# Side-chain replacements in a minibinder against a MazG-like protein

The target was the NTP pyrophosphohydrolase MazG-like domain-containing protein from Pseudomonadota.

Target sequence: MDLKEIIDKQVAMDICHGFPVSFDSEAEAYAQLSKDLVGLLGEVGEFANIIKKINIKLDRPKEYELDISVAKEKLGEELADTFIYMIRLAAILEIDLEKQLIDKMQRNEARYAQLRK

Starting binder: NKKAELFKSFLSNTYREMREKYKKSPRALKQLDDAEAEVNAVVGSDPPRALGIVISVGIKAHMTARDDAEAAQ

The predicted pose of the binder on its target:
Amino acid sequence: MDLKEIIDKQVAMDICHGFPVSFDSEAEAYAQLSKDLVGLLGEVGEFANIIKKINIKLDRPKEYELDISVAKEKLGEELADTFIYMIRLAAILEIDLEKQLIDKMQRNEARYAQLRK
Amino acid sequence: NKKAELFKSFLSNTYREMREKYKKSPRALKQLDDAEAEVNAVVGSDPPRALGIVISVGIKAHMTARDDAEAAQ
Repeated sequence: MDLKEIIDKQVAMDICHGFPVSFDSEAEAYAQLSKDLVGLLGEVGEFANIIKKINIKLDRPKEYELDISVAKEKLGEELADTFIYMIRLAAILEIDLEKQLIDKMQRNEARYAQLRK
Repeated sequence: NKKAELFKSFLSNTYREMREKYKKSPRALKQLDDAEAEVNAVVGSDPPRALGIVISVGIKAHMTARDDAEAAQ
């Protein structure tokens, strides 16, 4: 399954579960973008919280109770949740997320090649 | 001008959503209030900085609210 297929499948699932990405007005679209941005920031905050707890465990392994293996699995979940929110933002804005990613990667590669000279 | 008004409205809506999400954490709400004052001071002259403040406080507020919820358990 390529990235385009993953994005299309996720958007279709969101619509099916009552989380639309198309709206009758620009005002409604941007109202939803505000909600989804806050959701995205929440998932980043949760990721940061888990990292903080892992660092506490590494600093105080005898005093702090945390299963690092379980915490790492939760980090993976939060990254996936973050990506799902990015897919929603792109869909509401009608942005081709795959094209934007590929274009950016190509620009970065050209810049890095320039820096190695 | 129209883009500036749309951006301000977007940030205002984003703050409204954050307050609703973190309404059970007085500490997180204070962080949002303090940051909103800073955002309003710069949104007209430095929109990228205003957005950066919103992003930073959103993450900070989430972590504060998470700490508060865990302390209550």

All structures and effects described here were computed, and none was confirmed by experiment.

1. Met63Lys and Arg66Gln, in helix 3 of the starting binder, were strongly disfavored by the calculation. Met63 had rested against target Gly45 and Ala48, while Arg66 paired with target Glu46. The variant could not be placed reliably on the target, perhaps because it put a charge on a nonpolar patch while removing a salt bridge. The starting design remained the current lead.

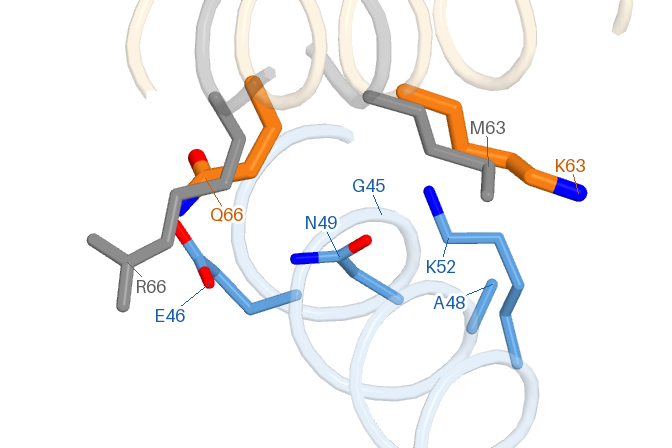
Met63Lys and Arg66Gln beside target Gly45, Glu46 and Ala48, with old side chains gray, new ones orange and target residues blue. Here and below, any dashes link polar atoms that lie close in one sampled model; the text goes by what most predictions agree on, which may be fewer bonds.

2. With Arg19His in helix 1 and Gly52Ala and Ile59Val in helix 3, predicted affinity rose, and this variant became the current lead. Binder positions 19 and 52 made no stable contact before or after, and the smaller Val59 still met target Val44. The contacts did not explain the gain. Alanine may have steadied the helix relative to glycine, but no replacement was tested alone.

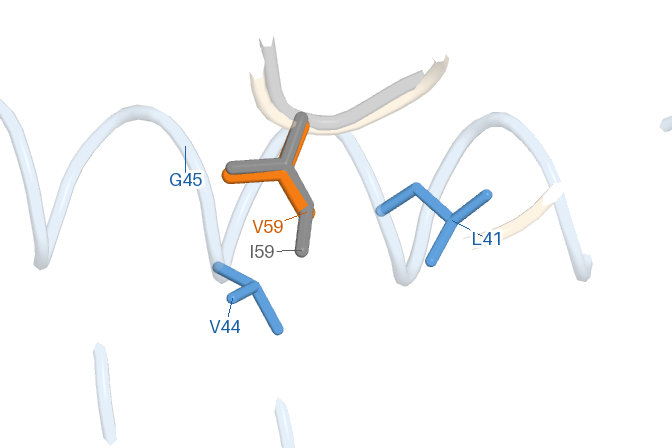
Ile59Val beside target Leu41, Val44 and Gly45.

3. Met18Trp in helix 1 and Glu70Tyr in helix 3 lowered predicted affinity sharply and were not kept. Met18 had lain against target Val38, and Glu70 had formed a salt bridge with target Lys53. No dependable binding mode emerged. The rigid indole may have been too bulky for the methionine's place, and tyrosine could not supply the negative charge.

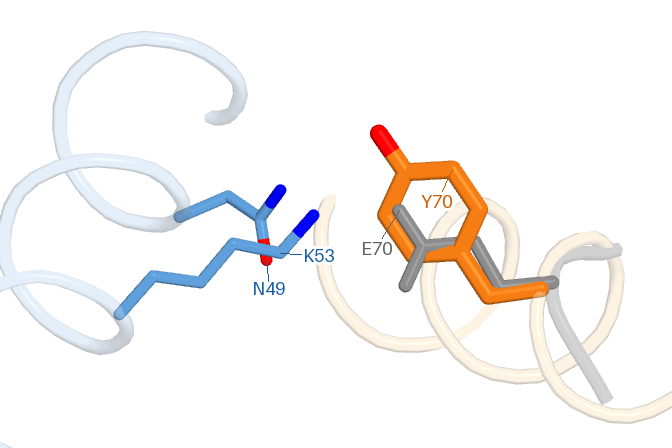
Glu70Tyr, overlaid on the earlier pose, near target Asn49 and Lys53.

4. The helix 3 replacements His62Lys, Arg66Lys and Glu70Asp were heavily disfavored, leaving the current lead unchanged. Lys62 still covered target Gly42, Gly45 and Glu46, but lacked histidine's hydrogen bonds to the Gly42 backbone and to Glu46. Lys66 lay against target Asn49 without bridging to Glu46, whereas Asp70 preserved the pairing with target Lys53. Losing both polar links to Glu46 plausibly outweighed new contacts from binder Met63 and Asp67 to Asn49.

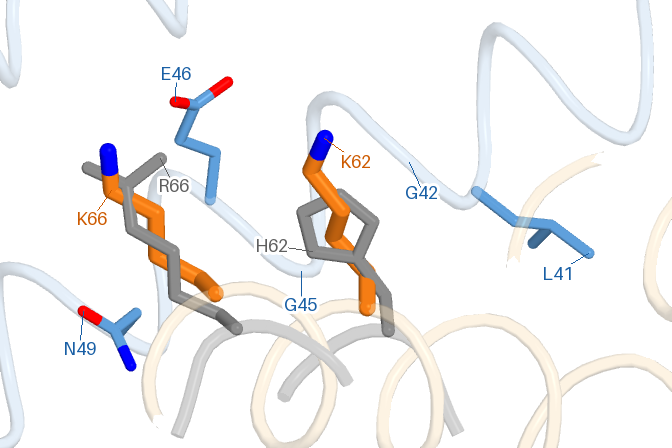
His62Lys and Arg66Lys with target Gly42, Gly45, Glu46 and Asn49.

5. When Phe10Gln and Tyr22Ala were made in helix 1, predicted affinity fell steeply, and both were dropped. The Phe10 ring had nestled against target Leu33, Ser34 and Leu37, while Tyr22 only grazed target Gly42. The variant's position on the target was uncertain. Exchanging an aromatic ring for a polar amide beside two leucines seemed the likelier cause, although the tyrosine could have supported the binder's fold.

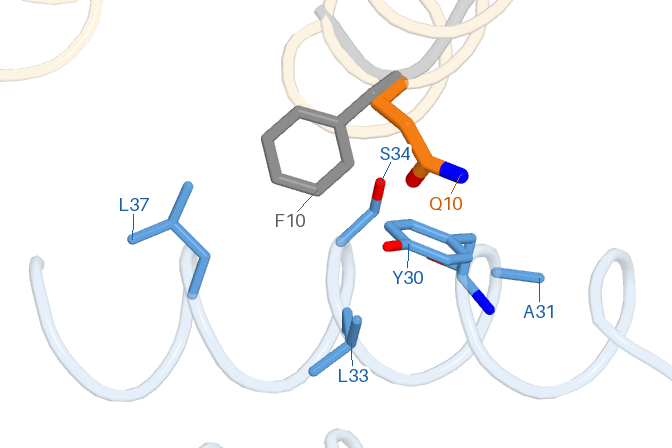
Phe10Gln, overlaid on the earlier pose, beside target Tyr30, Leu33, Ser34 and Leu37.

6. Ile55Val, His62Asn and Glu70Trp, all in helix 3, were strongly disfavored and set aside. Val55 retained contact with target Leu41. Asn62 stayed over target Gly42 and Gly45, but a hydrogen bond to the target Glu46 backbone took the place of those made by histidine. Trp70 lost the salt bridge to target Lys53 and found no lasting partner. These polar losses probably mattered more than the added packing of binder Arg66 against Glu46.

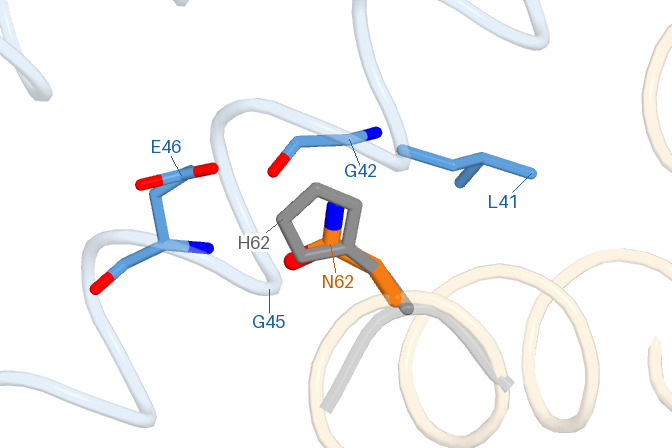
His62Asn with target Gly42, Gly45 and Glu46.

7. Glu17Leu in helix 1, combined with the reversion Val59Ile, was favored by the calculation and gave the new current lead. Glu17 had touched target Lys35 and Val38 without forming a salt bridge; Leu17 lay against target Ser34 and Lys35, where the lysine's hydrocarbon stem may suit a nonpolar neighbor. Ile59 reached target Leu41 as well as Val44. Binder Leu6 also gained contact with target Glu26 and Tyr30, and binder Asn13 with Ser34. This suggested better seating of helix 1, though the credit could not be divided between the replacements.

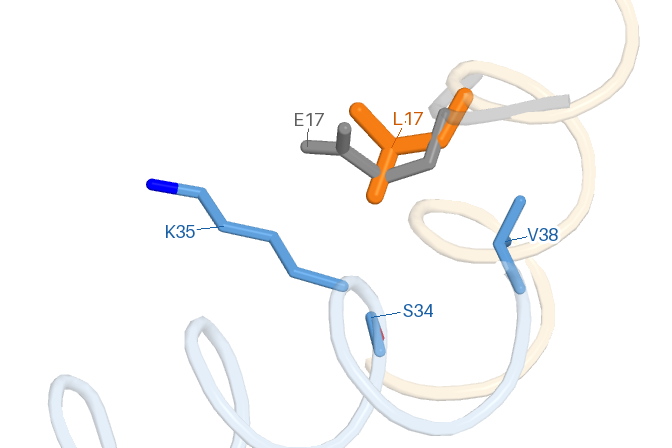
Glu17Leu beside target Ser34, Lys35 and Val38.

8. Asn13Tyr in helix 1, with His62Thr and Asp67Gln in helix 3, reduced predicted affinity and was not retained. Tyr13 extended its reach from target Ser34 to Ala31 and Lys35, and binder Leu17 picked up target Val38. However, Thr62 no longer engaged target Glu46, and Gln67 traded a salt bridge with target Lys52 for a hydrogen bond to Asn49. The wider packing apparently did not compensate, even with binder Arg66 no longer near the like charge of target Lys53.

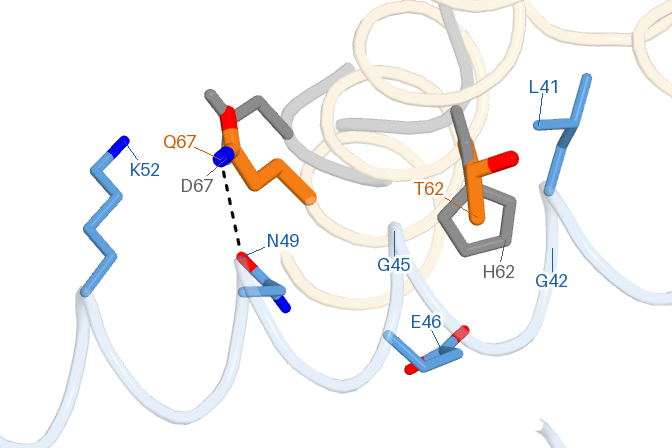
His62Thr and Asp67Gln with target Gly42, Glu46, Asn49 and Lys52.

9. Val54Thr, Lys60Gly and Arg66Lys in helix 3 left predicted affinity about the same, so the current lead stood. Binder residue 54 only brushed target Leu41 in either form, and residue 60 had no consistent target partner. Lys66 preserved the salt bridge to target Glu46 without arginine's close approach to target Lys53. Keeping that charge pair while altering peripheral positions seemed to cost little.

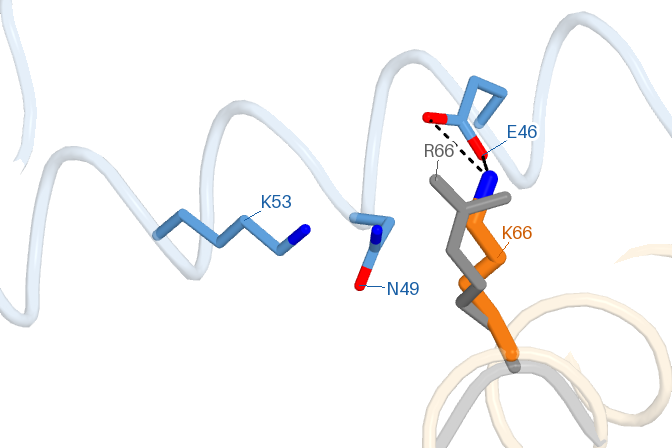
Arg66Lys near target Glu46, Asn49 and Lys53.

10. A variant carrying Tyr22Glu in helix 1 and Ile55Ser and Asp67Asn in helix 3 was heavily disfavored and discarded. Its complex could not be modelled with confidence. Serine offered little of the nonpolar surface that Ile55 had presented to target Leu41, and asparagine lacked the charge that had paired Asp67 with target Lys52. Either loss might have been responsible, as might the new charge at the marginal binder position 22.

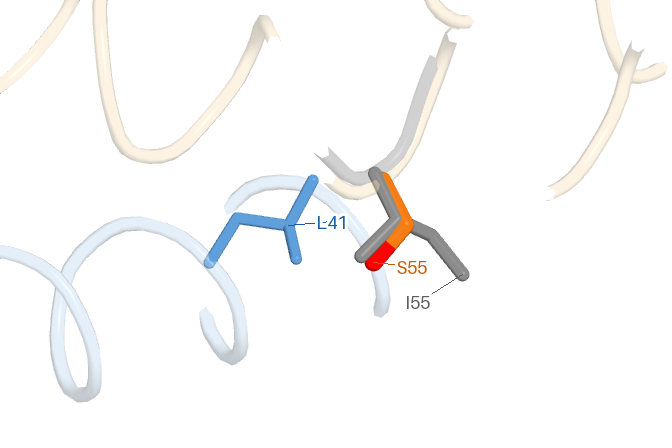
Ile55Ser, overlaid on the earlier pose, beside target Leu41.

11. After Leu6His in helix 1 and Met63Ala in helix 3, predicted affinity fell far below that of the current lead. Leu6 had leaned on target Glu26 and Tyr30, and Met63 on target Gly45 and Ala48. No trustworthy arrangement was found for the variant. Histidine may have been too polar for the first site, and alanine too short to reach the small residues of the second.

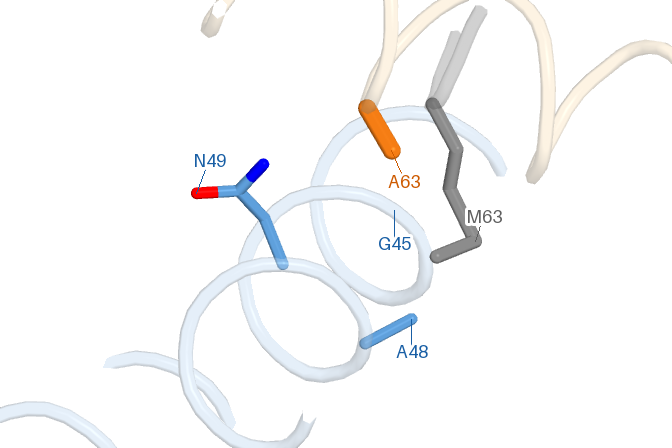
Met63Ala with target Gly45, Ala48 and Asn49.

12. Phe10Trp and Lys21Arg in helix 1, together with Asp67Glu in helix 3, were strongly disfavored and not adopted. Although each replacement kept its chemical class, the binding geometry became uncertain. Phe10 had fitted among target Tyr30, Leu33, Ser34 and Leu37, possibly too snugly to admit tryptophan. The longer Glu67 could also have misaligned the bridge to target Lys52, while Lys21 had merely skimmed target Val38 and Gly42.

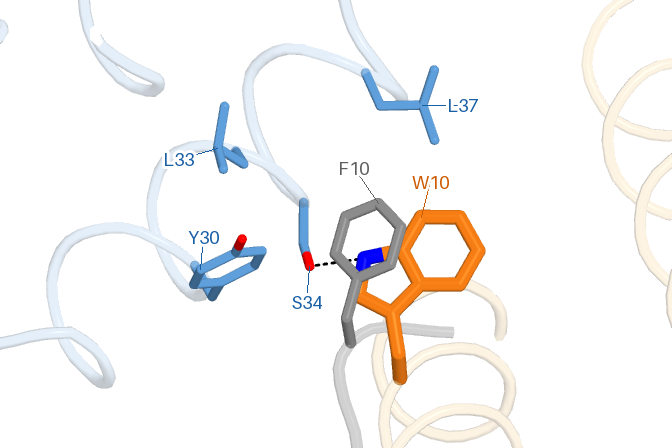
Phe10Trp among target Tyr30, Leu33, Ser34 and Leu37.

13. The adjacent helix 3 replacements His62Arg and Met63Leu brought a large fall in predicted affinity, and the current lead was kept. Both original side chains had contacted target Gly45, with His62 also hydrogen-bonded to target Glu46. The variant had no well-defined placement. A glycine-rich surface lets helices approach closely, so a longer arginine or a branched leucine may have fitted poorly there.

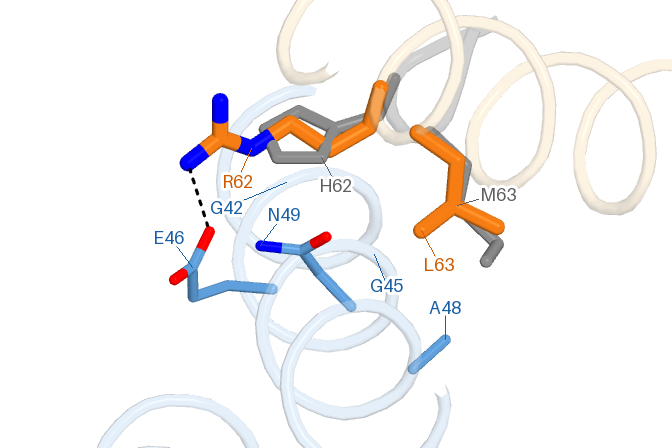
His62Arg and Met63Leu with target Gly42, Gly45, Glu46 and Ala48.

14. Glu36Gln in helix 2 and Arg66Lys in helix 3 were, together, essentially neutral in the calculation and were not carried forward. Binder residue 36 had no persistent target contact in either form. Lys66 maintained the salt bridge to target Glu46 and also touched target Asn49. As in variant 9, lysine appeared an adequate substitute when this bridge survived.

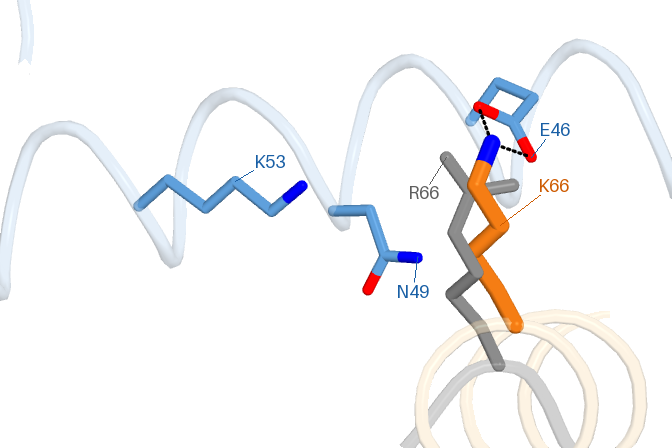
Arg66Lys beside target Glu46, Asn49 and Lys53.

15. With Leu17Lys in helix 1 and Ile55Met and His62Asp in helix 3, predicted affinity dropped sharply, and the variant was set aside. Lys17 still met target Ser34 and Lys35, and Met55 still met target Leu41. Asp62 kept only target Gly45, losing Gly42 and the hydrogen bond to Glu46, although binder Arg66 now bonded to the Gly42 backbone and pressed against Glu46. Repulsion may have added to the loss, since Asp62 stood near an acidic target residue and Lys17 beside a basic one.

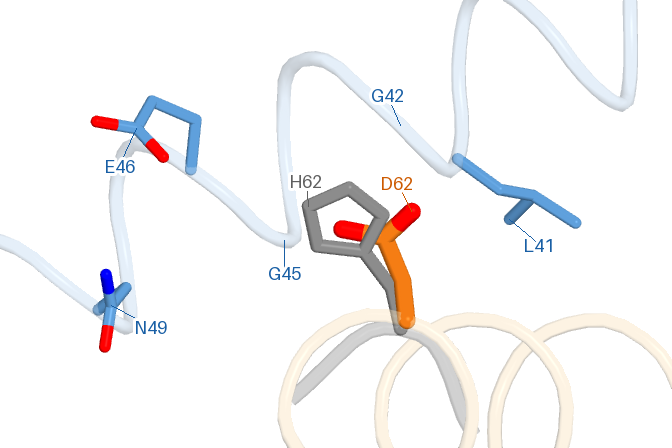
His62Asp with target Gly42, Gly45 and Glu46.

16. Thr14Ile in helix 1, joined by Ile55Met and Arg66Asn in helix 3, was heavily disfavored against the current lead. No reliable complex was obtained. Isoleucine lacked the hydroxyl available to Thr14 for its hydrogen bond with target Ser34, and asparagine could not form a salt bridge with target Glu46. These plausible costs could not be separated from any effect of methionine beside target Leu41.

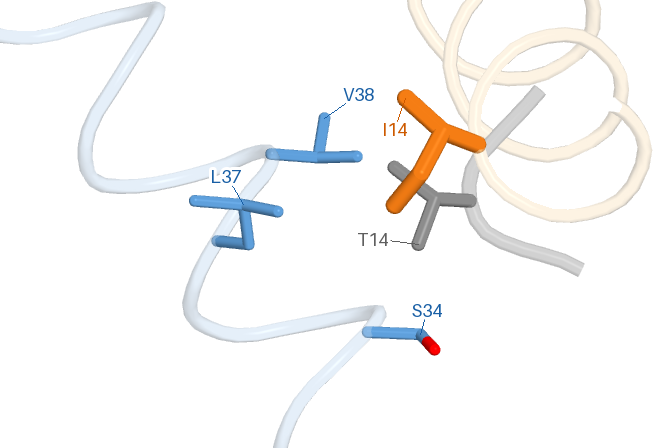
Thr14Ile beside target Ser34, Leu37 and Val38.

17. Val54Leu, Ile55Tyr and Ile59Gly in helix 3 cut predicted affinity greatly and were not kept. The two isoleucines had together covered target Leu41 and Val44, with Val54 at the fringe. The variant could not be positioned with any certainty. Tyrosine may have crowded this nonpolar patch, while glycine probably left a gap and loosened the helix.

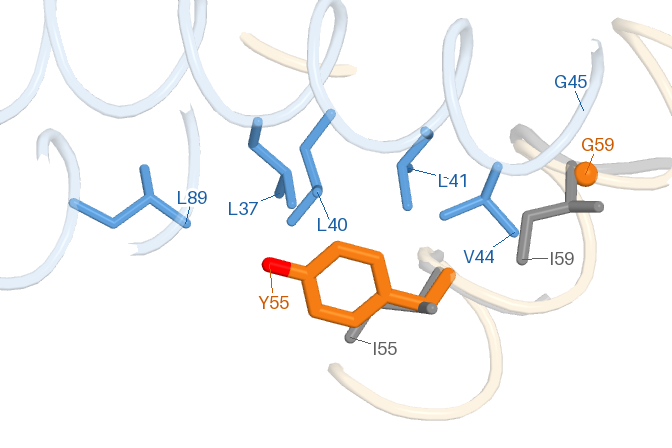
Ile55Tyr and Ile59Gly, overlaid on the earlier pose, near target Leu37, Leu41 and Val44.

The best design overall was variant 7, whose predicted affinity was far above that of the start and whose interface was modelled with confidence. It carried Glu17Leu, Arg19His and Gly52Ala, with position 59 returned to isoleucine.

Final binder: NKKAELFKSFLSNTYRLMHEKYKKSPRALKQLDDAEAEVNAVVGSDPPRALAIVISVGIKAHMTARDDAEAAQ

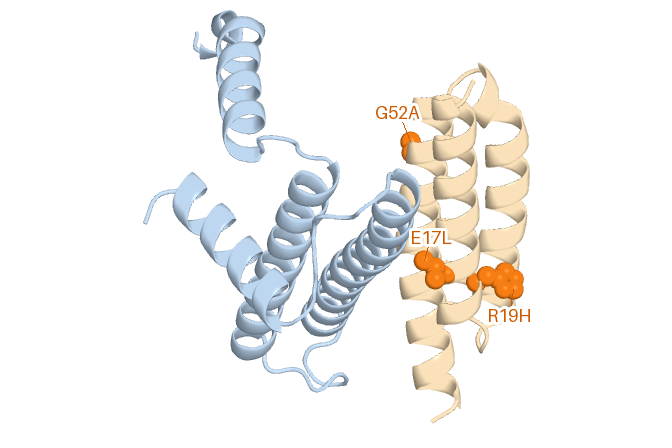
The final complex, with the target pale blue, the binder pale orange and side chains that differ from the start as orange spheres.

Because replacements came in groups, the preferences of single positions remained inferences. In binder helix 1, the predictions favored Phe10 against target Tyr30, Leu33 and Leu37, Thr14 hydrogen-bonded to target Ser34, and nonpolar side chains at 6, 17 and 18. In helix 3, they favored Ile55 and a branched aliphatic residue at 59 over target Leu41 and Val44, with Met63 reaching target Gly45 and Ala48. Binder His62 both covered the target's glycines and bonded to its Glu46, and every variant lacking this histidine was disfavored.

The predictions also favored complementary charges: arginine or lysine at binder position 66 for target Glu46, and acidic residues at 67 and 70 for target Lys52 and Lys53. They weighed against combinations that removed these charges, put polar or very small residues at the nonpolar contacts, or introduced larger aromatic side chains at binder positions 10, 18 and 55.